The site on this target sets two chemical demands at once. Its middle is greasy and shallow, lined with small or hydrophobic residues such as Ala61, Ala62, Ala65, Val66 and Val68. Its rim is polar and largely positive, with Arg35, Arg72, Arg73 and Arg101, plus an acidic spot at Asp60. A binder must bury hydrophobic surface in the middle and still offer the rim suitable partners.

The target is an anti-sigma factor antagonist from Actinomadura, possibly one domain of it. Proteins of this family help bacteria control transcription by binding anti-sigma factors.

Target sequence: MSGPPTKCGCPHRRPGHTIVALSGALDGAAAPALREHLIGALRHSGRLLILDLREVASADAAGLAVLVGIQRRAAGLGITVRLAAPGPQVAAQLRLTALDRTLTVHPTRDIHAEIAV

The binder is a 92-residue minibinder that meets the target through its helices 2 and 3. It serves as the first template, and each round tests one replacement on the best design so far.

Starting binder sequence: EEEEEEEEEEDEILYKLNGARYIKMNANRPKKGESDEQKRIFKIRNRIYKLITKLLKKLRSSTKDESTKRILRTRLLRLAGLFDEVLEKMQQ

A model of the two together, with the target as the first chain:
């Protein structure tokens, strides 16, 4: 059971969700390639696509716009997009734009918890 | 008043991007010999990028009420959709 091959470099593939690790700066130079990569991920994703942001150092206006565009595409396909483990600078940008409400953001579940007053 | 603040913020962001990130954006500029449509698409991408950057600066400096912030965030989402369309055209 624990021996299925993971030849494609995906450490764990579960029915119903797909994990994509991103790294570096999500900026204007990276935006076209990032978009192409994530569109491909949506094509093969389960109903949940998780973007692991642990290794993302920064994001600018172009990087954020790509993530929004991907979420919109995913919504049209019935796919939920979640952002996991953003660093402090990226997390602050997501909070500022309220994209943490549009995309599920934070290291744990319930990122959209609005119970805090 | 806000128009002057927006223009000044835009110039600051462009200056910083020209020094570091604008060099990467310029690597995506149309090369000599590209079609007029490709040149126009690059101009549109840059305009959308500037508008989103301006909206982020407005949100960052915001002492504005939640109604104003909601309007700015809605405009951000629309511009992000346009950015997606532009990138699609650039990836032909």

Structures and binding effects here are all computed by a prediction model; none was measured in a laboratory.

Round 1: L59S

Does L59S weaken or strengthen binding to the target?

Result: Neither; predicted binding is steady, and the template stays as it was. In the template, Leu59 on helix 2 of the binder lies against the target's Leu96 and Thr97. Ser59 keeps only the Thr97 contact. Elsewhere, the binder's Asn28 gains a hydrogen bond to the backbone of target Ala29 and touches Ala29 and Pro32. Those gains may offset the smaller, more polar side chain, though this is an inference.

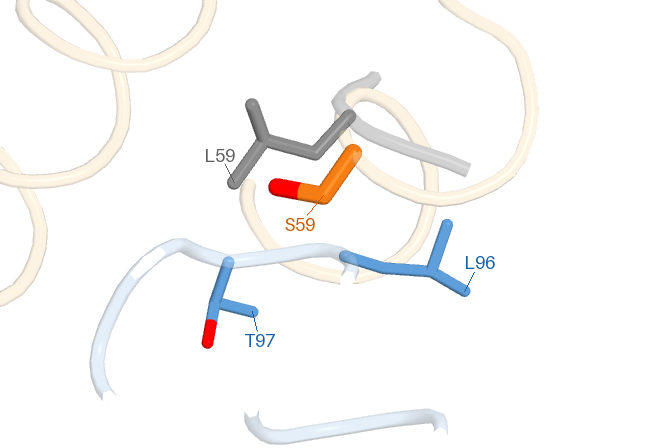
Close-up of L59S, with the old side chain gray, the new one orange, and the target's Leu96 and Thr97 blue. Here and below, any dashes link polar atoms that lie close in one sampled model; the text follows the consensus of the predictions, so the two can differ.

Round 2: R73V

I'd welcome your opinion on whether R73V pushes the affinity of the binder up or down.

Result: Down, and by a large margin, in the prediction. The template is unchanged. Arg73, on helix 3 of the binder, uses its side chain to hydrogen-bond to the backbone of target Leu96, and it also contacts Thr97 and Ala98. It does this despite sitting near the like-charged Arg101. With Val73, the model finds no placement it can trust, so no new contacts can be read. A likely reason is that valine's side chain cannot hydrogen-bond at all.

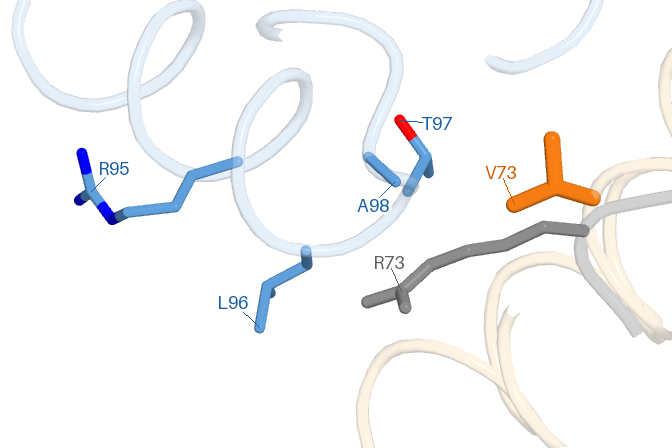
Close-up of R73V, showing the target's Arg95, Leu96, Thr97 and Ala98.

Round 3: Y49N

Categorise Y49N: affinity-enhancing, affinity-reducing, or affinity-neutral.

Result: Affinity-reducing, by prediction, to a plain degree. The replacement is not carried forward. Tyr49 on the binder's helix 2 hydrogen-bonds to the target's Asp60 and rests on Ala61 and Ala62. Asn49 loses the hydrogen bond and has only faint contact with the two alanines. Asparagine is polar but much smaller, and it has no aromatic ring to cover the alanines, which probably accounts for the loss.

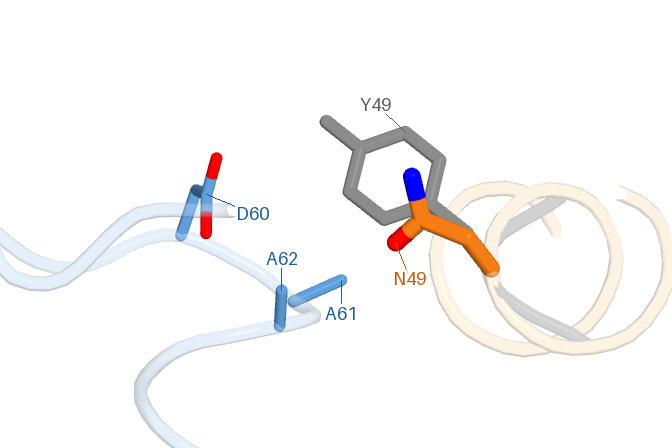
Close-up of Y49N, showing the target's Asp60, Ala61 and Ala62.

Round 4: Y49F

What happens to binding in the Y49F variant?

Result: It likely goes down, again plainly, so Tyr49 stays in the template. Phe49 keeps the ring and still covers Ala61 and Ala62, and it touches Asp60 too, but the hydrogen bond to Asp60 is gone. The predicted pose shifts. Arg45 gains a hydrogen bond to the backbone of target Gly28, and Gln91 now touches Pro32, yet the design still ranks lower. The missing hydroxyl is the probable cause, since phenylalanine otherwise closely resembles tyrosine.

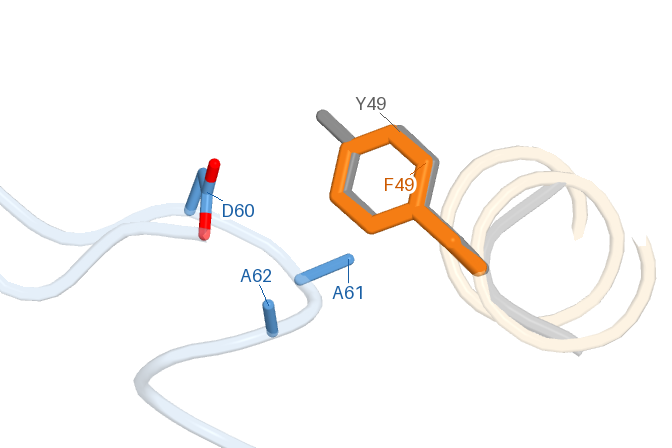
Close-up of Y49F, showing the target's Asp60, Ala61 and Ala62.

Round 5: L77D

L77D: keep or toss, binding-wise?

Result: Toss; predicted binding worsens greatly. The template keeps Leu77. This helix 3 residue sits against the target's Val68, while its own backbone hydrogen-bonds to Arg72. With Asp77, the model settles on no dependable pose. Placing a negative charge where leucine meets valine is a poor match, and the nearby Arg72 evidently does not make up for it, as far as one can infer.

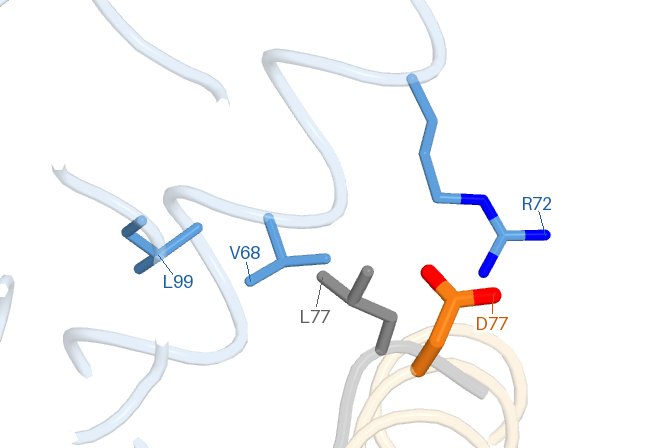
Close-up of L77D, showing the target's Val68, Arg72 and Leu99.

Round 6: L59K

What happens to affinity for the target when L59K is introduced into the binder?

Result: Predicted affinity falls sharply, and the template is retained. Leu59 touches the target's Leu96 and Thr97; with Lys59, the model gives no reliable arrangement to compare. Serine at this position is predicted to be harmless, so losing the greasy side chain alone does not explain the drop. Lysine's length, its charge or both may be the trouble.

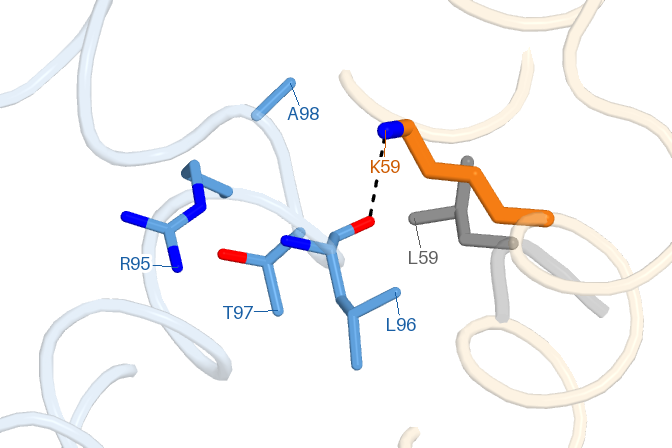
Close-up of L59K, showing the target's Arg95, Leu96, Thr97 and Ala98.

Round 7: A80K

Does A80K weaken or strengthen binding to the target?

Result: Weakens, by a wide margin in the model. Ala80 remains in the template. On helix 3, this small residue fits against the target's Ala65 and Val68. With Lys80, no trustworthy pose emerges. The likely reason is simple: a long, charged side chain replaces a tiny one at a hydrophobic contact.

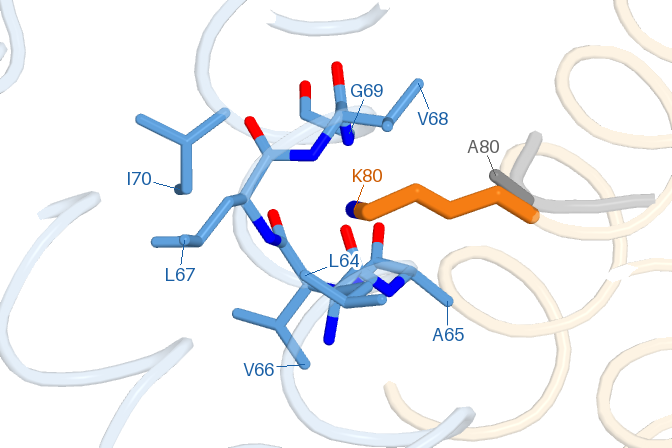
Close-up of A80K, with the variant laid onto the earlier design's pose and the target's Leu64, Ala65, Val66, Leu67, Val68, Gly69 and Ile70 drawn.

Round 8: I52V

I'd welcome your opinion on whether I52V pushes the affinity of the binder up or down.

Result: Down, and strongly so, according to the prediction. The template does not change. Ile52 on helix 2 touches the target's Ala61, and Val52 touches it as well. Valine is slightly smaller, so some hydrophobic cover may be lost, but the listed contacts do not explain so large a drop.

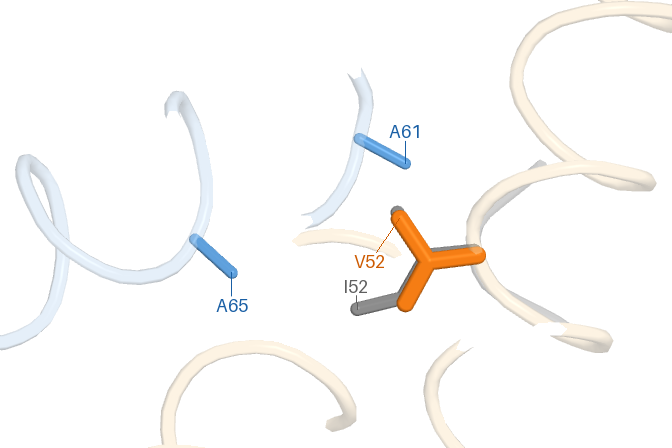
Close-up of I52V, showing the target's Ala61 and Ala65.

Round 9: F83H

Categorise F83H: affinity-enhancing, affinity-reducing, or affinity-neutral.

Result: Affinity-reducing in the prediction, and severely. Phe83 stays. From helix 3 it reaches four hydrophobic target residues: Ala31, Ala62, Ala65 and Val66. With His83, the model has no dependable pose. Histidine is also aromatic, but it is smaller and more polar, which probably suits this greasy surface poorly.

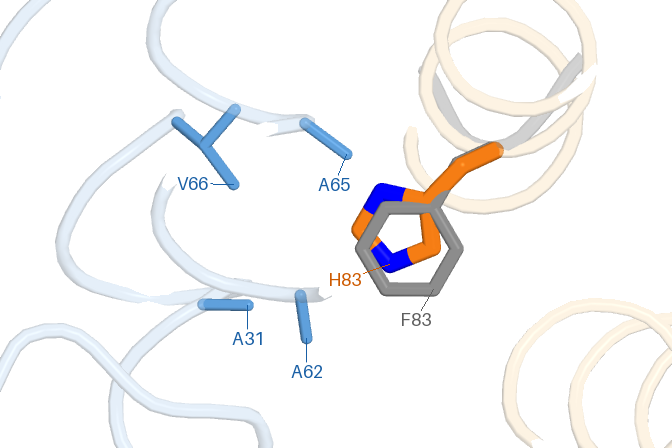
Close-up of F83H, showing the target's Ala31, Ala62, Ala65 and Val66.

Round 10: R60K

What happens to binding in the R60K variant?

Result: It likely goes up, by a plain step, and R60K is carried into the new template. Arg60 on helix 2 lies against the target's Leu96, whereas Lys60 hardly reaches it. Elsewhere, Arg45 gains a hydrogen bond to the backbone of Gly28, and Gln91 touches Pro32. Those same two gains accompany Y49F, which ranks lower, so they cannot guarantee an improvement. Both side chains are positive, and the contacts leave the cause open.

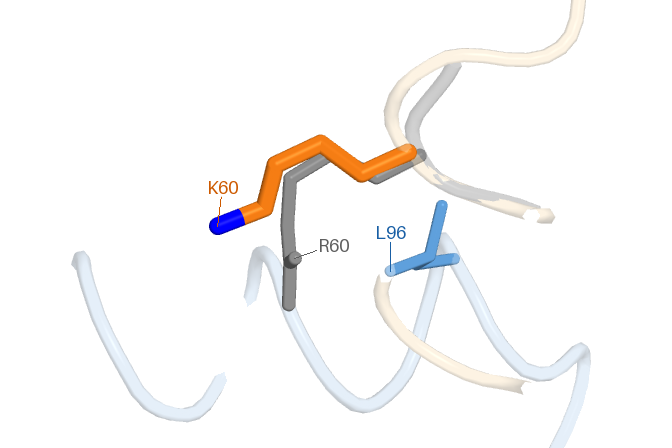
Close-up of R60K, showing the target's Leu96.

Round 11: R73Q

R73Q: keep or toss, binding-wise?

Result: Toss; predicted binding worsens, though less drastically than with R73V. The template keeps Arg73. Gln73 retains the side-chain hydrogen bond to the backbone of Leu96 and the contacts with Thr97 and Ala98. The pose shifts, however: Lys60 now rests on Leu96, while Phe83 loses Ala31. Glutamine is shorter and uncharged, so hydrogen-bonding ability may matter here without being the whole story.

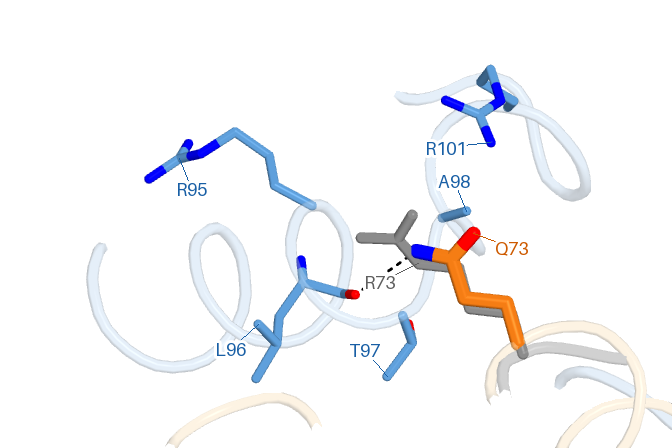
Close-up of R73Q, showing the target's Arg95, Leu96, Thr97, Ala98 and Arg101.

Round 12: L87Y

What happens to affinity for the target when L87Y is introduced into the binder?

Result: Predicted affinity falls a long way, and Leu87 is retained. In the template, this helix 3 residue touches the target's Ala31 and Arg35. Tyr87 keeps Arg35 but trades Ala31 for Pro32. The pose shifts too: Arg45 loses its hydrogen bond to Gly28, Tyr49 its contact with Asp60, and Gln91 its contact with Pro32. New contacts from Tyr15 to His37 and from Lys60 to Leu96 do not compensate. Tyrosine's extra bulk may be what disturbs the fit.

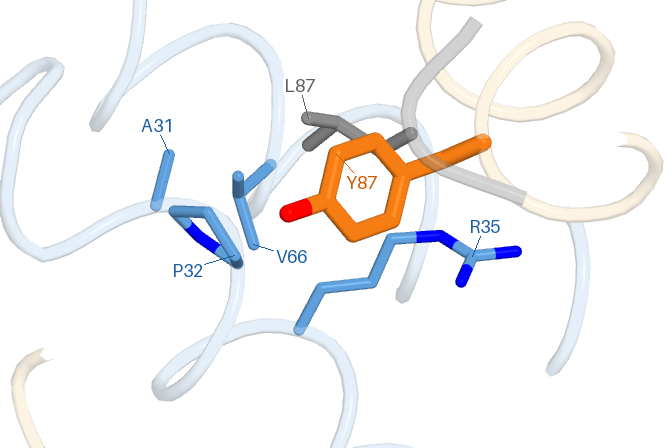
Close-up of L87Y, showing the target's Ala31, Pro32, Arg35 and Val66.

Round 13: Y49G

Does Y49G weaken or strengthen binding to the target?

Result: Weakens, and heavily, by the model's estimate. Tyr49 stays in the template, where it hydrogen-bonds to the target's Asp60 and covers Asp60, Ala61 and Ala62. Gly49 leaves only a trace of contact with Ala61. The pose also moves, with Lys60 gaining Leu96 and Gln91 losing Pro32. Glycine has no side chain to supply either the ring or the hydroxyl, which fits a larger drop than with Y49N or Y49F.

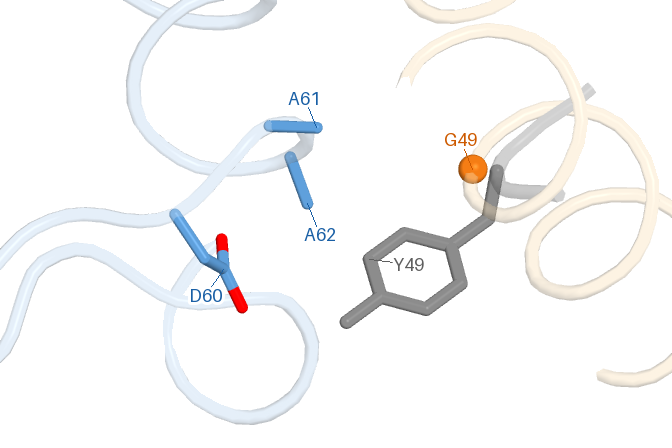
Close-up of Y49G, showing the target's Asp60, Ala61 and Ala62.

Round 14: D84V

I'd welcome your opinion on whether D84V pushes the affinity of the binder up or down.

Result: Down, far down, in the prediction. The template holds on to Asp84. This helix 3 residue forms salt bridges with two target arginines, Arg35 and Arg73, and touches Gly69. With Val84, no reliable pose is found. Valine carries no charge, so it cannot answer the arginines, and that is the probable reason.

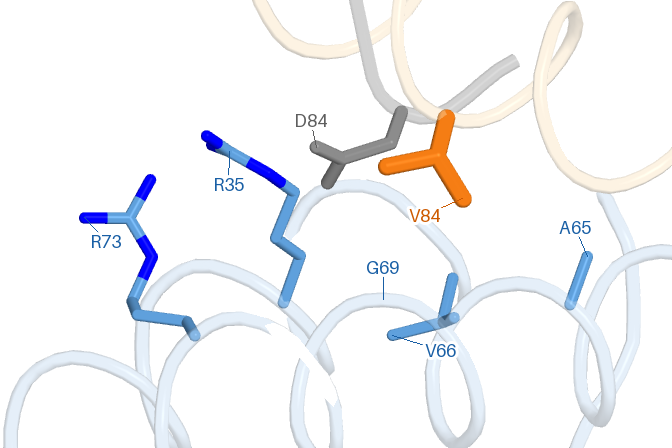
Close-up of D84V, showing the target's Arg35, Ala65, Val66, Gly69 and Arg73.

Round 15: L59Y

Categorise L59Y: affinity-enhancing, affinity-reducing, or affinity-neutral.

Result: Affinity-reducing by prediction, and by a large amount, so Leu59 remains. In the current template it touches the target's Leu96. With Tyr59, the model again offers no dependable pose. Tyrosine is uncharged, so charge cannot be the common fault of the failed replacements here. Lysine and tyrosine are both longer than leucine, while the tolerated serine is shorter, which hints at limited room.

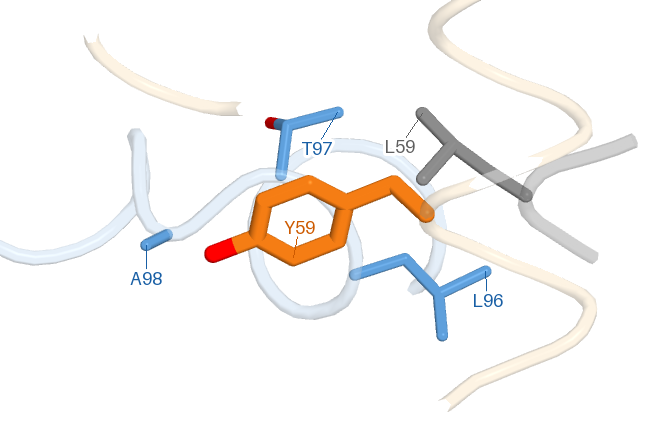
Close-up of L59Y, showing the target's Leu96, Thr97 and Ala98.

Round 16: L76F

What happens to binding in the L76F variant?

Result: It likely goes up, and by a large step. L76F joins R60K in the new template. Leu76 on helix 3 touches only the target's Thr97, whereas Phe76 touches Leu64 as well. As the pose shifts, Tyr49 gains a hydrogen bond to the backbone of Gly28 and a contact with that residue, but leaves Ala61. Lys60 now rests on Leu96. The larger aromatic side chain probably covers more hydrophobic surface, though the shift may contribute too.

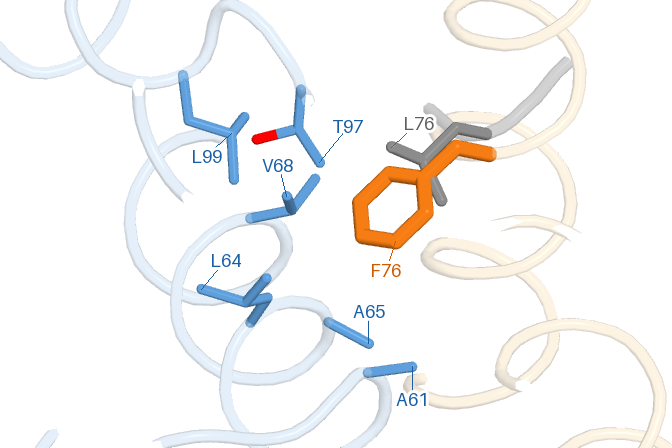
Close-up of L76F, showing the target's Ala61, Leu64, Ala65, Val68, Thr97 and Leu99.

Round 17: G81I

G81I: keep or toss, binding-wise?

Result: Either. Predicted binding is essentially unaffected, and the template keeps Gly81. This helix 3 glycine has only slight contact with the target's Arg72, while Ile81 lies properly against it. The pose shifts, Glu88 gains a contact with Arg35, and the backbone of Leu77 loses its hydrogen bond to Arg72. The gains and the loss may roughly cancel.

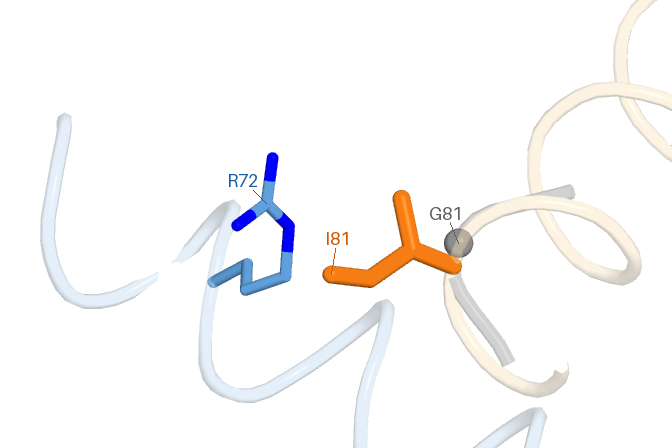
Close-up of G81I, showing the target's Arg72.

Round 18: L56I

What happens to affinity for the target when L56I is introduced into the binder?

Result: Predicted affinity holds steady, and Leu56 stays in the template. On helix 2, both Leu56 and Ile56 touch the target's Ala61, although the pose shifts a little around them. The two side chains are equally greasy and contain the same number of atoms, so a near-tie is unsurprising.

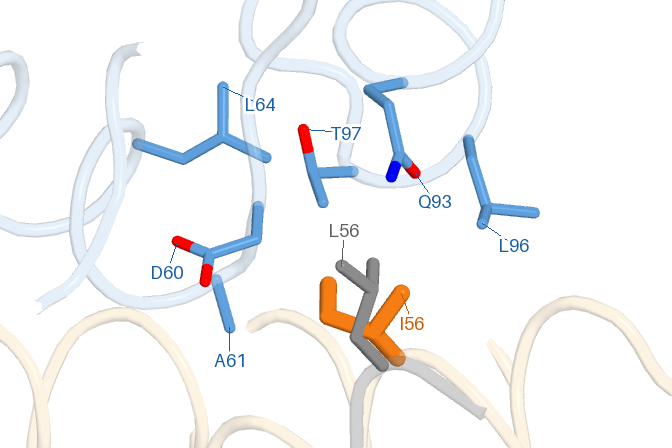
Close-up of L56I, showing the target's Asp60, Ala61, Leu64, Gln93, Leu96 and Thr97.

The best design

Which design comes out on top? It is the starting binder with R60K + L76F, predicted to bind far better than the start.

Final binder sequence: EEEEEEEEEEDEILYKLNGARYIKMNANRPKKGESDEQKRIFKIRNRIYKLITKLLKKLKSSTKDESTKRILRTRFLRLAGLFDEVLEKMQQ

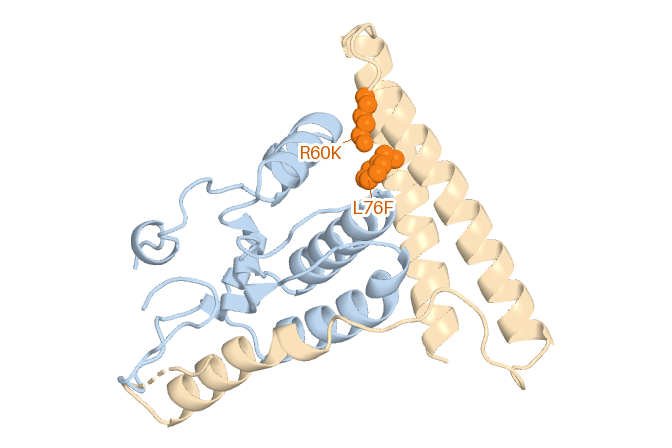
The whole final complex, with the target pale blue, the binder pale orange, and the side chains that differ from the start shown as orange spheres.

What this target wants from a binder

Which positions carry the interface? The predictions favor a greasy core on the binder's helices 2 and 3. Phe83 covers the target's alanines, and histidine is a poor substitute. Leu77 should stay hydrophobic, since aspartate fails there. Ala80 should not give way to a long, charged lysine. Ile52 and Leu87 are also sensitive: valine and tyrosine, respectively, cost a great deal, the first for reasons the contacts leave unclear. Position 76 rewards a larger aromatic, with phenylalanine well ahead of leucine.

What does the polar rim need? Tyr49 appears to need both its ring and its hydroxyl, because phenylalanine, asparagine and glycine all rank lower. Position 84 favors an acid facing the target's arginines. Position 73 favors arginine: glutamine keeps the hydrogen bond to the backbone of Leu96 but still loses ground, and valine loses far more. At position 60, lysine is preferred to arginine, without a clear reason.

Where is there freedom? Position 56 accepts leucine or isoleucine, and position 81 accepts glycine or isoleucine. Position 59 takes leucine or serine, but not lysine or tyrosine.

What is best avoided? The predictions speak against putting charge into the greasy middle, removing the acid that faces the arginines, and adding length where space seems short. Arg45, Glu88 and Gln91 also touch the target in the final model, but no replacement tests them, so their importance remains open.